# Side-chain changes in a minibinder against a PBP domain-containing protein

A surface that mixes bulky nonpolar side chains with polar and charged ones asks a binder to cover the former without burying the latter unpaired. A largely helical site on a PBP domain-containing protein from a Pseudomonadota bacterium poses this problem to a 64-residue, three-helix minibinder. All structures and binding effects here are model predictions, and experiments might show otherwise.

Target sequence: MILSKHLSLFFLLLTLLSNRVEAADFVVVVNKENPIESLYKSEVKNIFLGKKIFWSDGHGIDVLLQTDGDVHRGFVLEILSKSPRQLSIYWLQELFSGKAMLPKEYPDDQSVKNEVAANPAAIGYIDILQLDDTVRGIQLK

Starting binder: QGPLTPDQQAIVSALEAEDPKKVARFVEKIKRAAGRLSPDLERPAQRLRQIADLLEKILRQAAQ

Folding the sequences together gives this model.
């Protein structure tokens, strides 16, 4: 009787721990030659929805998406307030309305870092645990 | 930039209704149309391919 009650409580606690949503923490990254060190969340949203298309120095912004994965889902939900499917429908509607540029998609954090490191105009997102000194991490304020 | 054409609206409506068979038929029609364009019409063919690729991605996202 008492052992059965403690086992049920232990199982309940284990279930609660197992049910934690495991969204990967992300960091927004830019080229190290880009002088920006922080952006408002709303600015990042406008960049990734194609509503802001120029850096303050007049150069065009090259937006990098990830194809899928936990980092992609985490970023799209937290910053864009969309599911990956909703984001795809958003871009379909933009493409229908004559928008010429669909953001390029990259399969993993390393491919995003490689492009960001090589392209002064690029902005992307990666797992925060994959951040290194090849790119600059942006503070979201 | 204009409003959506009737065909474009039908595609959006099929996506919102989560009708994957109807969306797949649109993908097939779009791919066939892209394959019939002259190679010299690269920009229109590229746009049709982008639309088809995005629709296929959305179908995968709906497949649970």
């Amino acid at each position: 009787m008492i052992l059965s009650k403690h086992l049920s409580l232990f199982f309940l606690l284990l279930t609660l721990l197992s049910n934690r949503v495991e969204a990967a923490d992300f960091v927004v990254v830019v080229n190290k030659e880009n002088p920006i060190e922080s952006l408002y969340k709303s600015e990042v949203k406008n960049i990734f929805l194609g509503k802001k298309i120029f850096w303050s120095d007049g150069h065009g912004i090259d937006v990098l998406l990830q194809t899928d994965g936990d980092v992609h889902r985490g970023f799209v939900l937290e910053i864009l307030s969309k599911s990956p499917r909703q984001l795809s429908i958003y871009w379909l509607q933009e493409l229908f309305s004559g928008k010429a540029m669909l953001p390029k998609e990259y399969p993993d954090d390393q491919s995003v870092k490689n492009e960001v490191a090589a392209n002064p105009a690029a902005i992307g997102y990666i797992d925060i645990l994959q951040l290194d000194d090849t790119v600059r991490g942006i503070q979201l304020k | 930039q204009g409003p959506l054409t009737p065909d474009q609206q039908a595609i959006v409506s099929a996506l919102e209704a989560e009708d994957p068979k109807k969306v797949a038929r649109f993908v097939e029609k779009i791919k066939r149309a892209a394959g019939r364009l002259s190679p010299d019409l690269e920009r229109p063919a590229q746009r049709l391919r982008q639309i088809a690729d995005l629709l296929e991605k959305i179908l995968r996202q709906a497949a649970q």

Each trial mutates the template, the best binder so far, and is compared with it. Residues numbered above 64 belong to the target.

## Trial 1: L15K and I58W

Together, L15K and I58W are expected to hurt binding. In the template, L15 on helix 1 and I58 on helix 3 both contact target R85 and I89. The variant cannot be placed reliably, but a positive charge near R85 or crowding by tryptophan could be responsible.

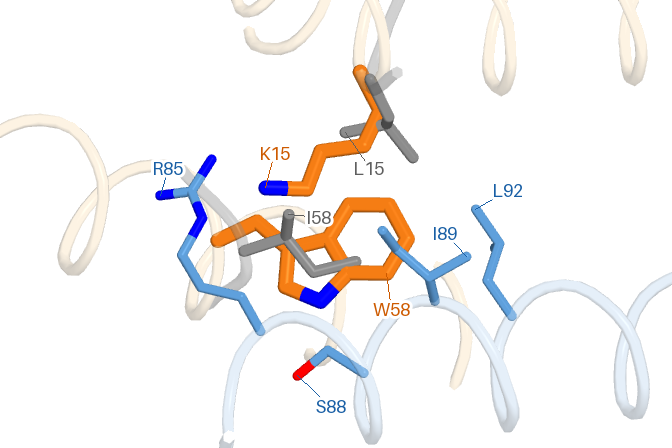
I58W and L15K, with old side chains in gray, new ones in orange, and target R85, S88, I89 and L92 in blue. These views use one predicted model apiece and draw its polar contacts as dashes; the text follows the consensus of the predictions, so the two can differ.

## Trial 2: Q1S and Q8D

Q1S with Q8D is predicted to be harmless but no improvement, so the template stays. The terminal Q1 rests against target S97 and G98, and Q8 on helix 1 against F96. The variant's binding mode is uncertain, leaving the shorter side chains' contacts unknown.

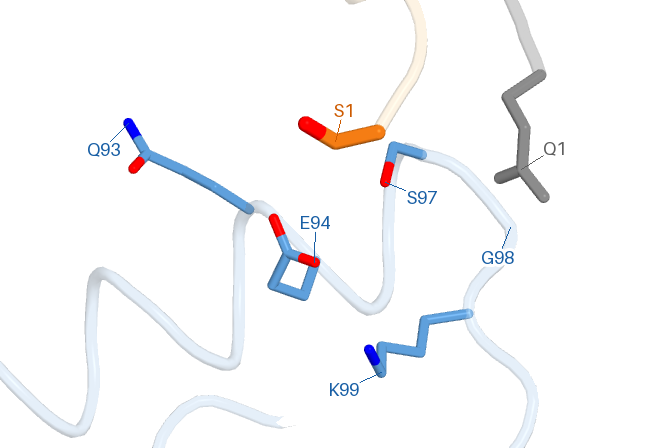
Q1S, with the variant laid onto the template's pose, near target Q93, S97 and G98.

## Trial 3: G2R, V12L and L54I

The combination of G2R, V12L and L54I is predicted to boost binding greatly and becomes the template. On helix 3, I54 keeps leucine's contacts with target S88, W91 and L92 and adds L95 and L102, suggesting that its branching fits this nonpolar patch better. L12 lies against target F96 as valine did, and R2 grazes S97 where glycine had no lasting contact. Binder Q50 gains target L102, while L55 loosens from target L92 and I58 from R85. No mutation can be credited alone.

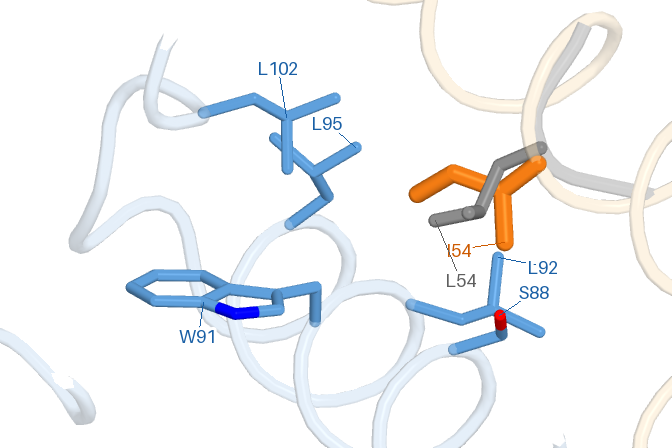
L54I among target S88, W91, L92, L95 and L102.

## Trial 4: R2Q and I51L

Pairing R2Q with I51L is computed to be unfavorable. On helix 3, I51 contacts target L92, L95 and F96, whereas leucine misses L92. Binder L55 picks up that residue, but I54 loses target L102, and Q2 lacks arginine's faint contact with S97. Side-chain shape may matter here even at constant size.

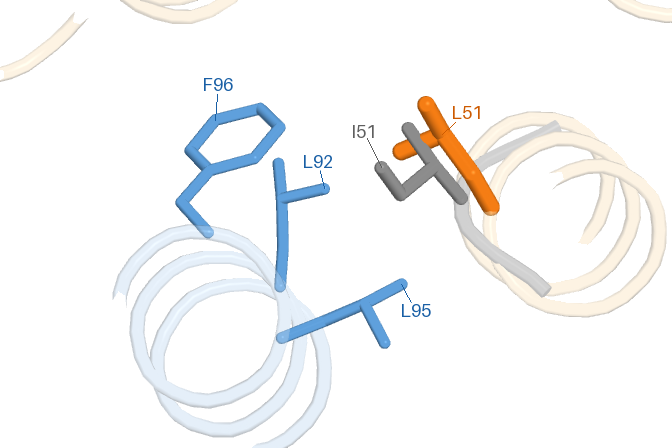
I51L beside target L92, L95 and F96.

## Trial 5: R2Q and I58L

R2Q and I58L are predicted to diminish binding. L58 reaches target R85 and I89 as well as the S88 that isoleucine touches, while Q2 again has no stable partner. Wider contact therefore does not ensure a better design. R2Q, shared with trial 4, may contribute but is not isolated.

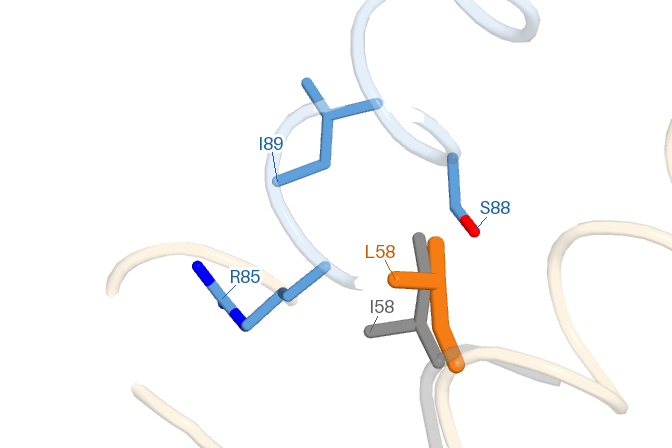
I58L beside target R85, S88 and I89.

## Trial 6: I11V, L55V and K57L

Introducing I11V, L55V and K57L is expected to hurt binding severely. Template I11 lies against target F96, L55 brushes L92, and K57 forms a salt bridge with E105. No dependable pose emerges, but leucine cannot form that bridge, and the smaller valines may loosen the packing.

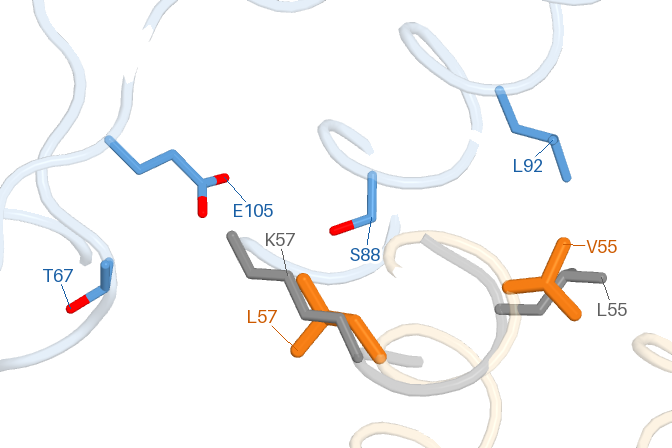
K57L and L55V with target T67, S88, L92 and E105.

## Trial 7: Q8N, L15D and Q46K

Q8N, L15D and Q46K are jointly computed to be very unfavorable. In the template, Q8 touches target F96, the L15 backbone hydrogen-bonds to R85, and Q46 has no regular partner. The variant's placement is unresolved. Aspartate might appear to complement R85, but it is a poor helix former and removes nonpolar surface, which could outweigh any attraction.

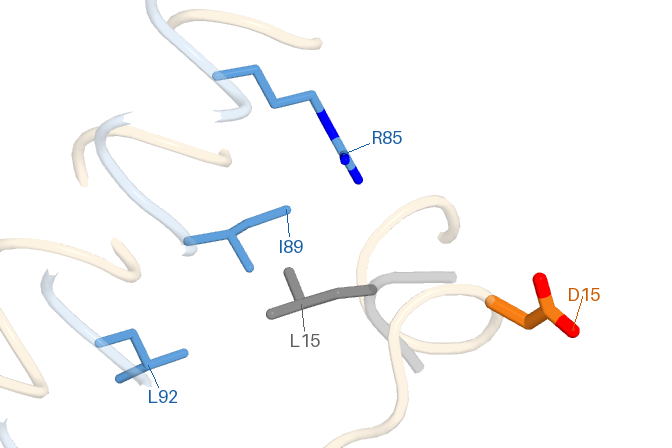
L15D, with the variant superimposed on the template's pose, near target R85, I89 and L92.

## Trial 8: L12M, L15V and I58V

The set L12M, L15V and I58V is predicted to be harmful. M12 extends from target F96 to L92 and Q93, V15 keeps the backbone bond to R85 and adds I89, and binder E18 gains R85. V58, however, only skims target R85 and S88, where isoleucine sat against S88. That loosening, or valine's low helix propensity, may offset the gains.

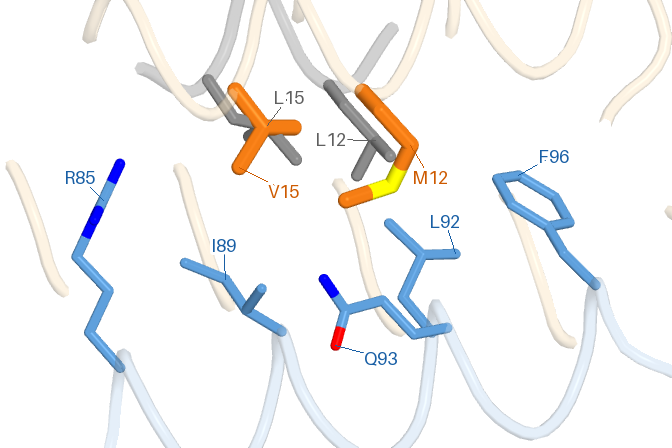
L12M and L15V facing target R85, I89, L92, Q93 and F96.

## Trial 9: I54E and L55I

I54E with L55I is predicted to diminish binding sharply. Template I54 sits among target S88, W91, L92, L95 and L102, while L55 scarcely reaches L92. The cost of burying glutamate in that nonpolar patch is a plausible cause, although there is no trustworthy pose to confirm it.

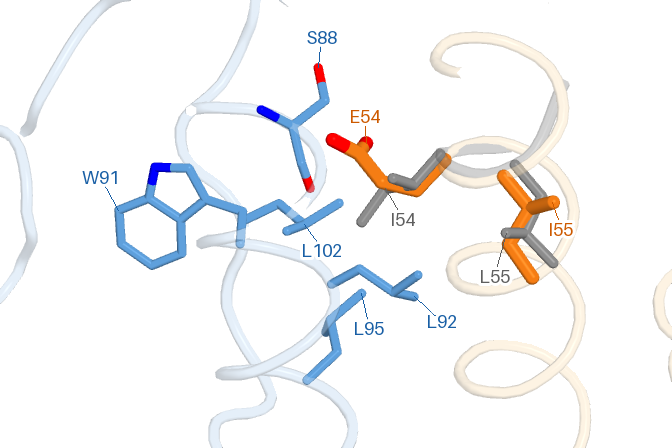
I54E and L55I with target S88, W91, L92, L95 and L102.

## Trial 10: I54L and K57N

The reversion I54L, combined with K57N, is computed to be strongly unfavorable. The resulting complex is uncertain, but leucine in the starting design missed target L95 and L102, and neutral asparagine cannot replace the salt bridge to E105. Either loss could contribute.

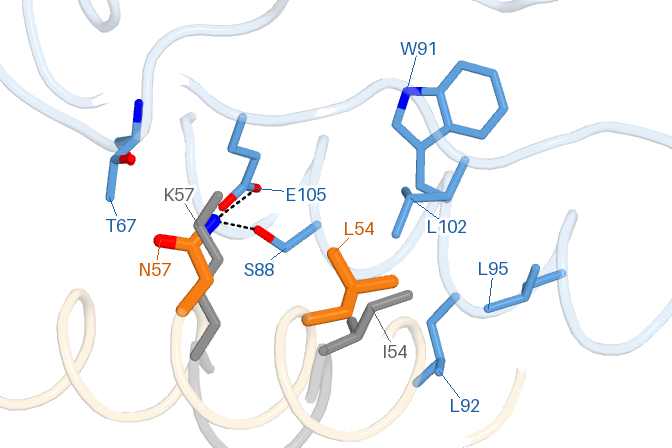
I54L and K57N near target W91, L92, L95, L102 and E105.

## Trial 11: L12I, R47M and Q61K

L12I, R47M and Q61K are expected to hurt binding greatly. Template L12 touches target F96, while on helix 3, R47 hydrogen-bonds to the backbone of target L95 and F96 and Q61 rests on P84. Methionine cannot donate those bonds, and lysine may be repelled by target R85. Both ideas are tentative, since the variant has no well-defined placement.

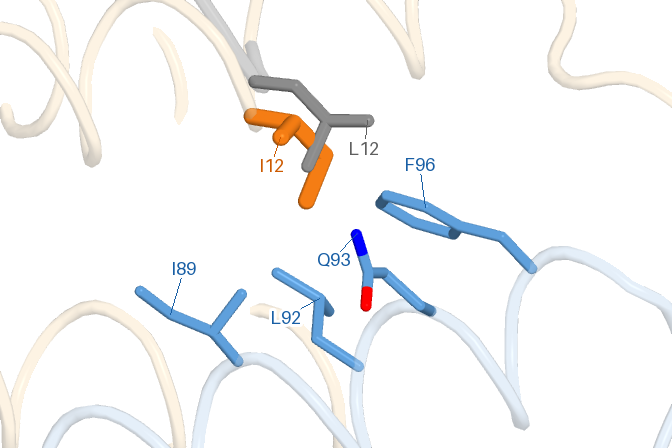
L12I beside target I89, L92, Q93 and F96.

## Trial 12: Q8F and Q61R

Making Q8F and Q61R together is predicted to be harmful. F8 spreads from target F96 onto L92 and Q93, and R61 trades contact with P84 for a salt bridge with D68. Binder R47 and L55 also gain packing, but L4 and L12 both lose target F96. The new ring may displace the side chains that enclose it.

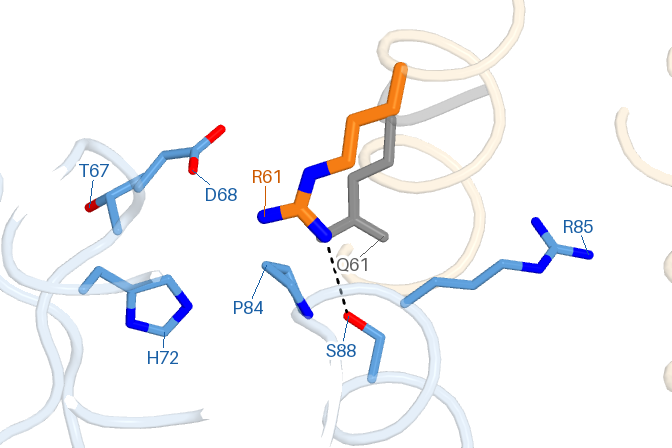
Q61R with target D68, P84, R85 and S88.

## Trial 13: Q1S and P44E

Q1S and P44E are expected to help, and both enter the template. Serine gives up glutamine's marginal contact with target S97, and position 44 has no persistent contact before or after. The contacts do not explain the gain, though removing proline may stabilize helix 3.

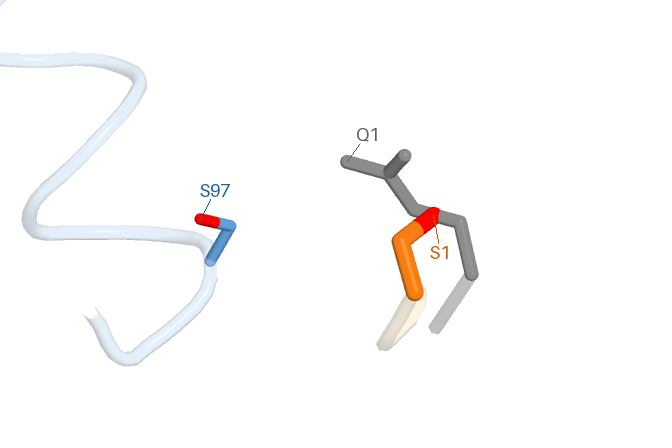
Q1S near target S97.

## Trial 14: P20H and I30F

P20H with I30F is computed to be favorable, and the pair is carried forward. Both positions lie on helix 2, and neither engages the target consistently in either design. Any benefit is presumably indirect, perhaps through the binder's own packing.

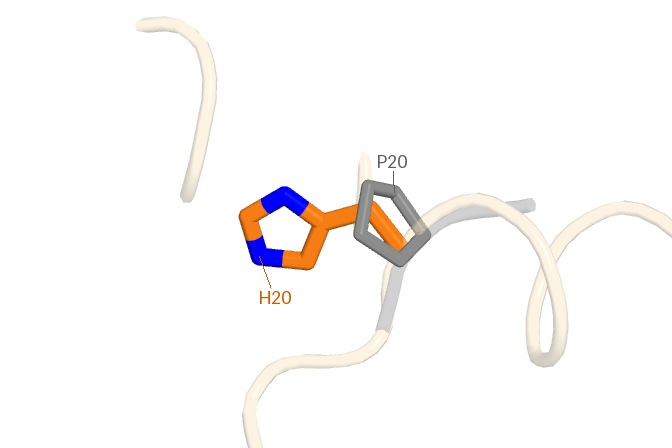
P20H, with no target residue close enough to be drawn.

## Trial 15: I11T and Q46E

The pair I11T and Q46E is predicted to diminish binding. T11 still touches target F96. The formerly unengaged position 46 now meets target M101, as do binder R47 and Q50, and Q50 hydrogen-bonds to the L102 backbone. A smaller, polar side chain against F96 may cost more than these additions return.

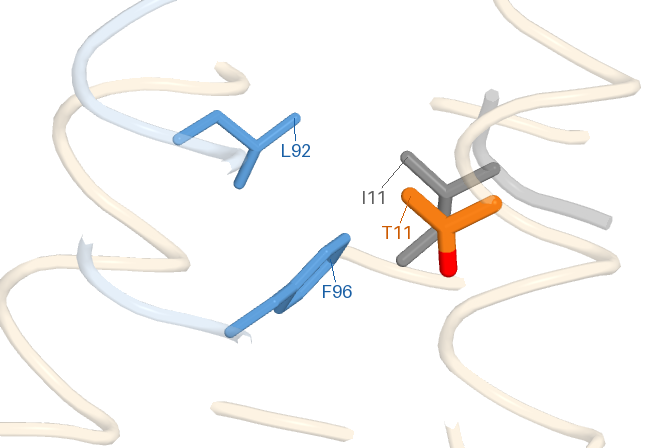
I11T beside target L92 and F96.

## Trial 16: I11F and Q61T

I11F plus Q61T is predicted to be very harmful. In this template, I11 adjoins target F96, and Q61 hydrogen-bonds to S88 and the P84 backbone. The variant cannot be positioned with confidence. Phenylalanine may be too bulky, and threonine too short to preserve those bonds.

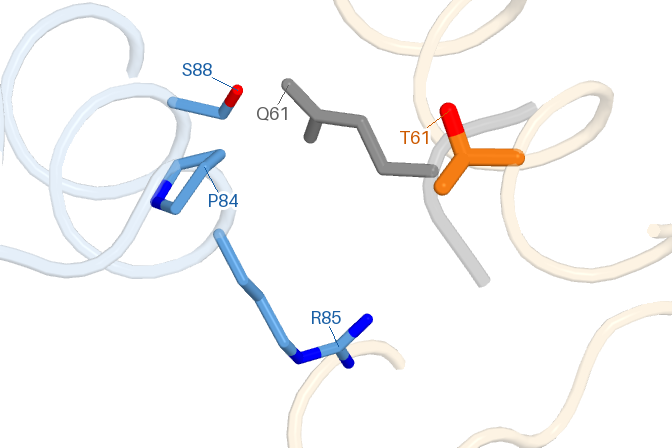
Q61T beside target P84, R85 and S88.

## Trial 17: L12I and R47Y

L12I and R47Y are computed to be about neutral, and the template is unchanged. I12 retains leucine's contact with target F96, while Y47 leans on L95 instead of bonding to its backbone. This tolerance suggests that L12I is not the main cause of the outcome in trial 11, although the templates differ.

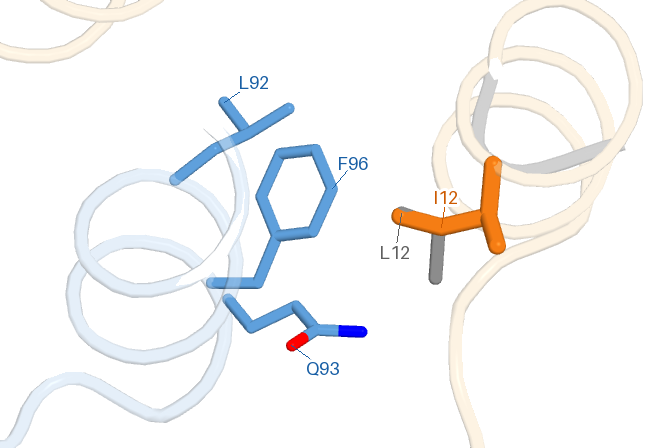
L12I with target L92, Q93 and F96.

## Trial 18: A10P and L59F

Combining A10P with L59F is expected to hurt. Neither position holds a target contact before or after, yet binder L12 loses target F96 and Q64 loses its hydrogen bond to D68. Meanwhile binder F30 gains target F96, and Q46 and R47 gain M101. Proline may distort helix 1 and so shift the interface.

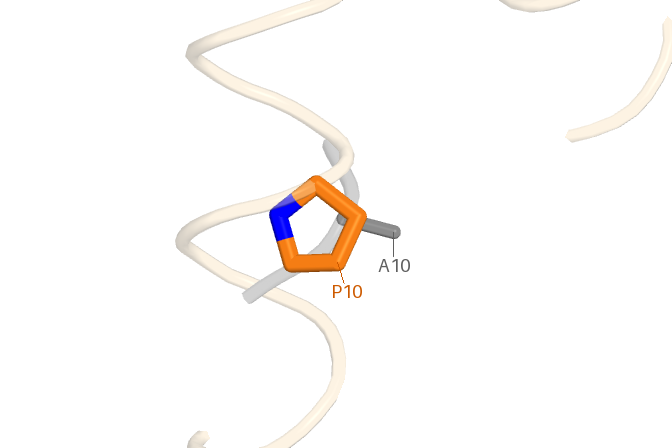
A10P, with no target residue near enough to be shown.

## The resulting design

The best design is that of trial 14, which carries Q1S, G2R, V12L, P20H, I30F, P44E and L54I. Together these mutations are predicted to boost binding greatly over the start, and the interface is modelled with confidence.

Final binder: SRPLTPDQQAILSALEAEDHKKVARFVEKFKRAAGRLSPDLEREAQRLRQIADILEKILRQAAQ

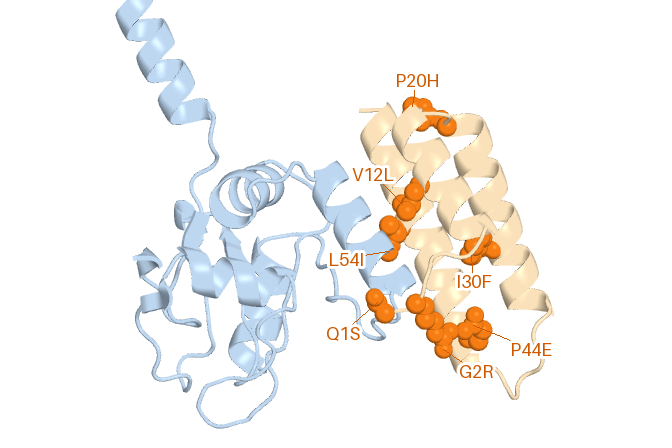
The whole final complex, with the target pale blue, the binder pale orange and side chains that differ from the start as orange spheres.

## What this target wants from a binder

The predictions favor a close-fitting, largely aliphatic center. Binder L4, Q8, I11, L12 and I51 surround target F96, with I51 also covering L92 and L95. Binder I54 fills the patch formed by target S88, W91, L92, L95 and L102, and Q50 adds cover on L102. Isoleucine is the favored side chain among those tried at 11, 51, 54 and 58, while position 12 appears to accept leucine or isoleucine.

At the rim, they favor matched polar groups: binder K57 for target E105, Q61 for S88 and the P84 backbone, and Q64 for D68. Position 15 keeps leucine, whose backbone bonds to target R85, and position 47 can meet target L95 with arginine or, apparently, tyrosine.

The predictions argue against charge at binder positions 15 and 54, loss of K57 or Q61, smaller or aromatic side chains at 11, and proline within helix 1. Because mutations come in combinations, these preferences are inferences. Added contacts often accompany an unfavorable prediction, whereas both variants that remove a helical proline outside the interface are expected to help.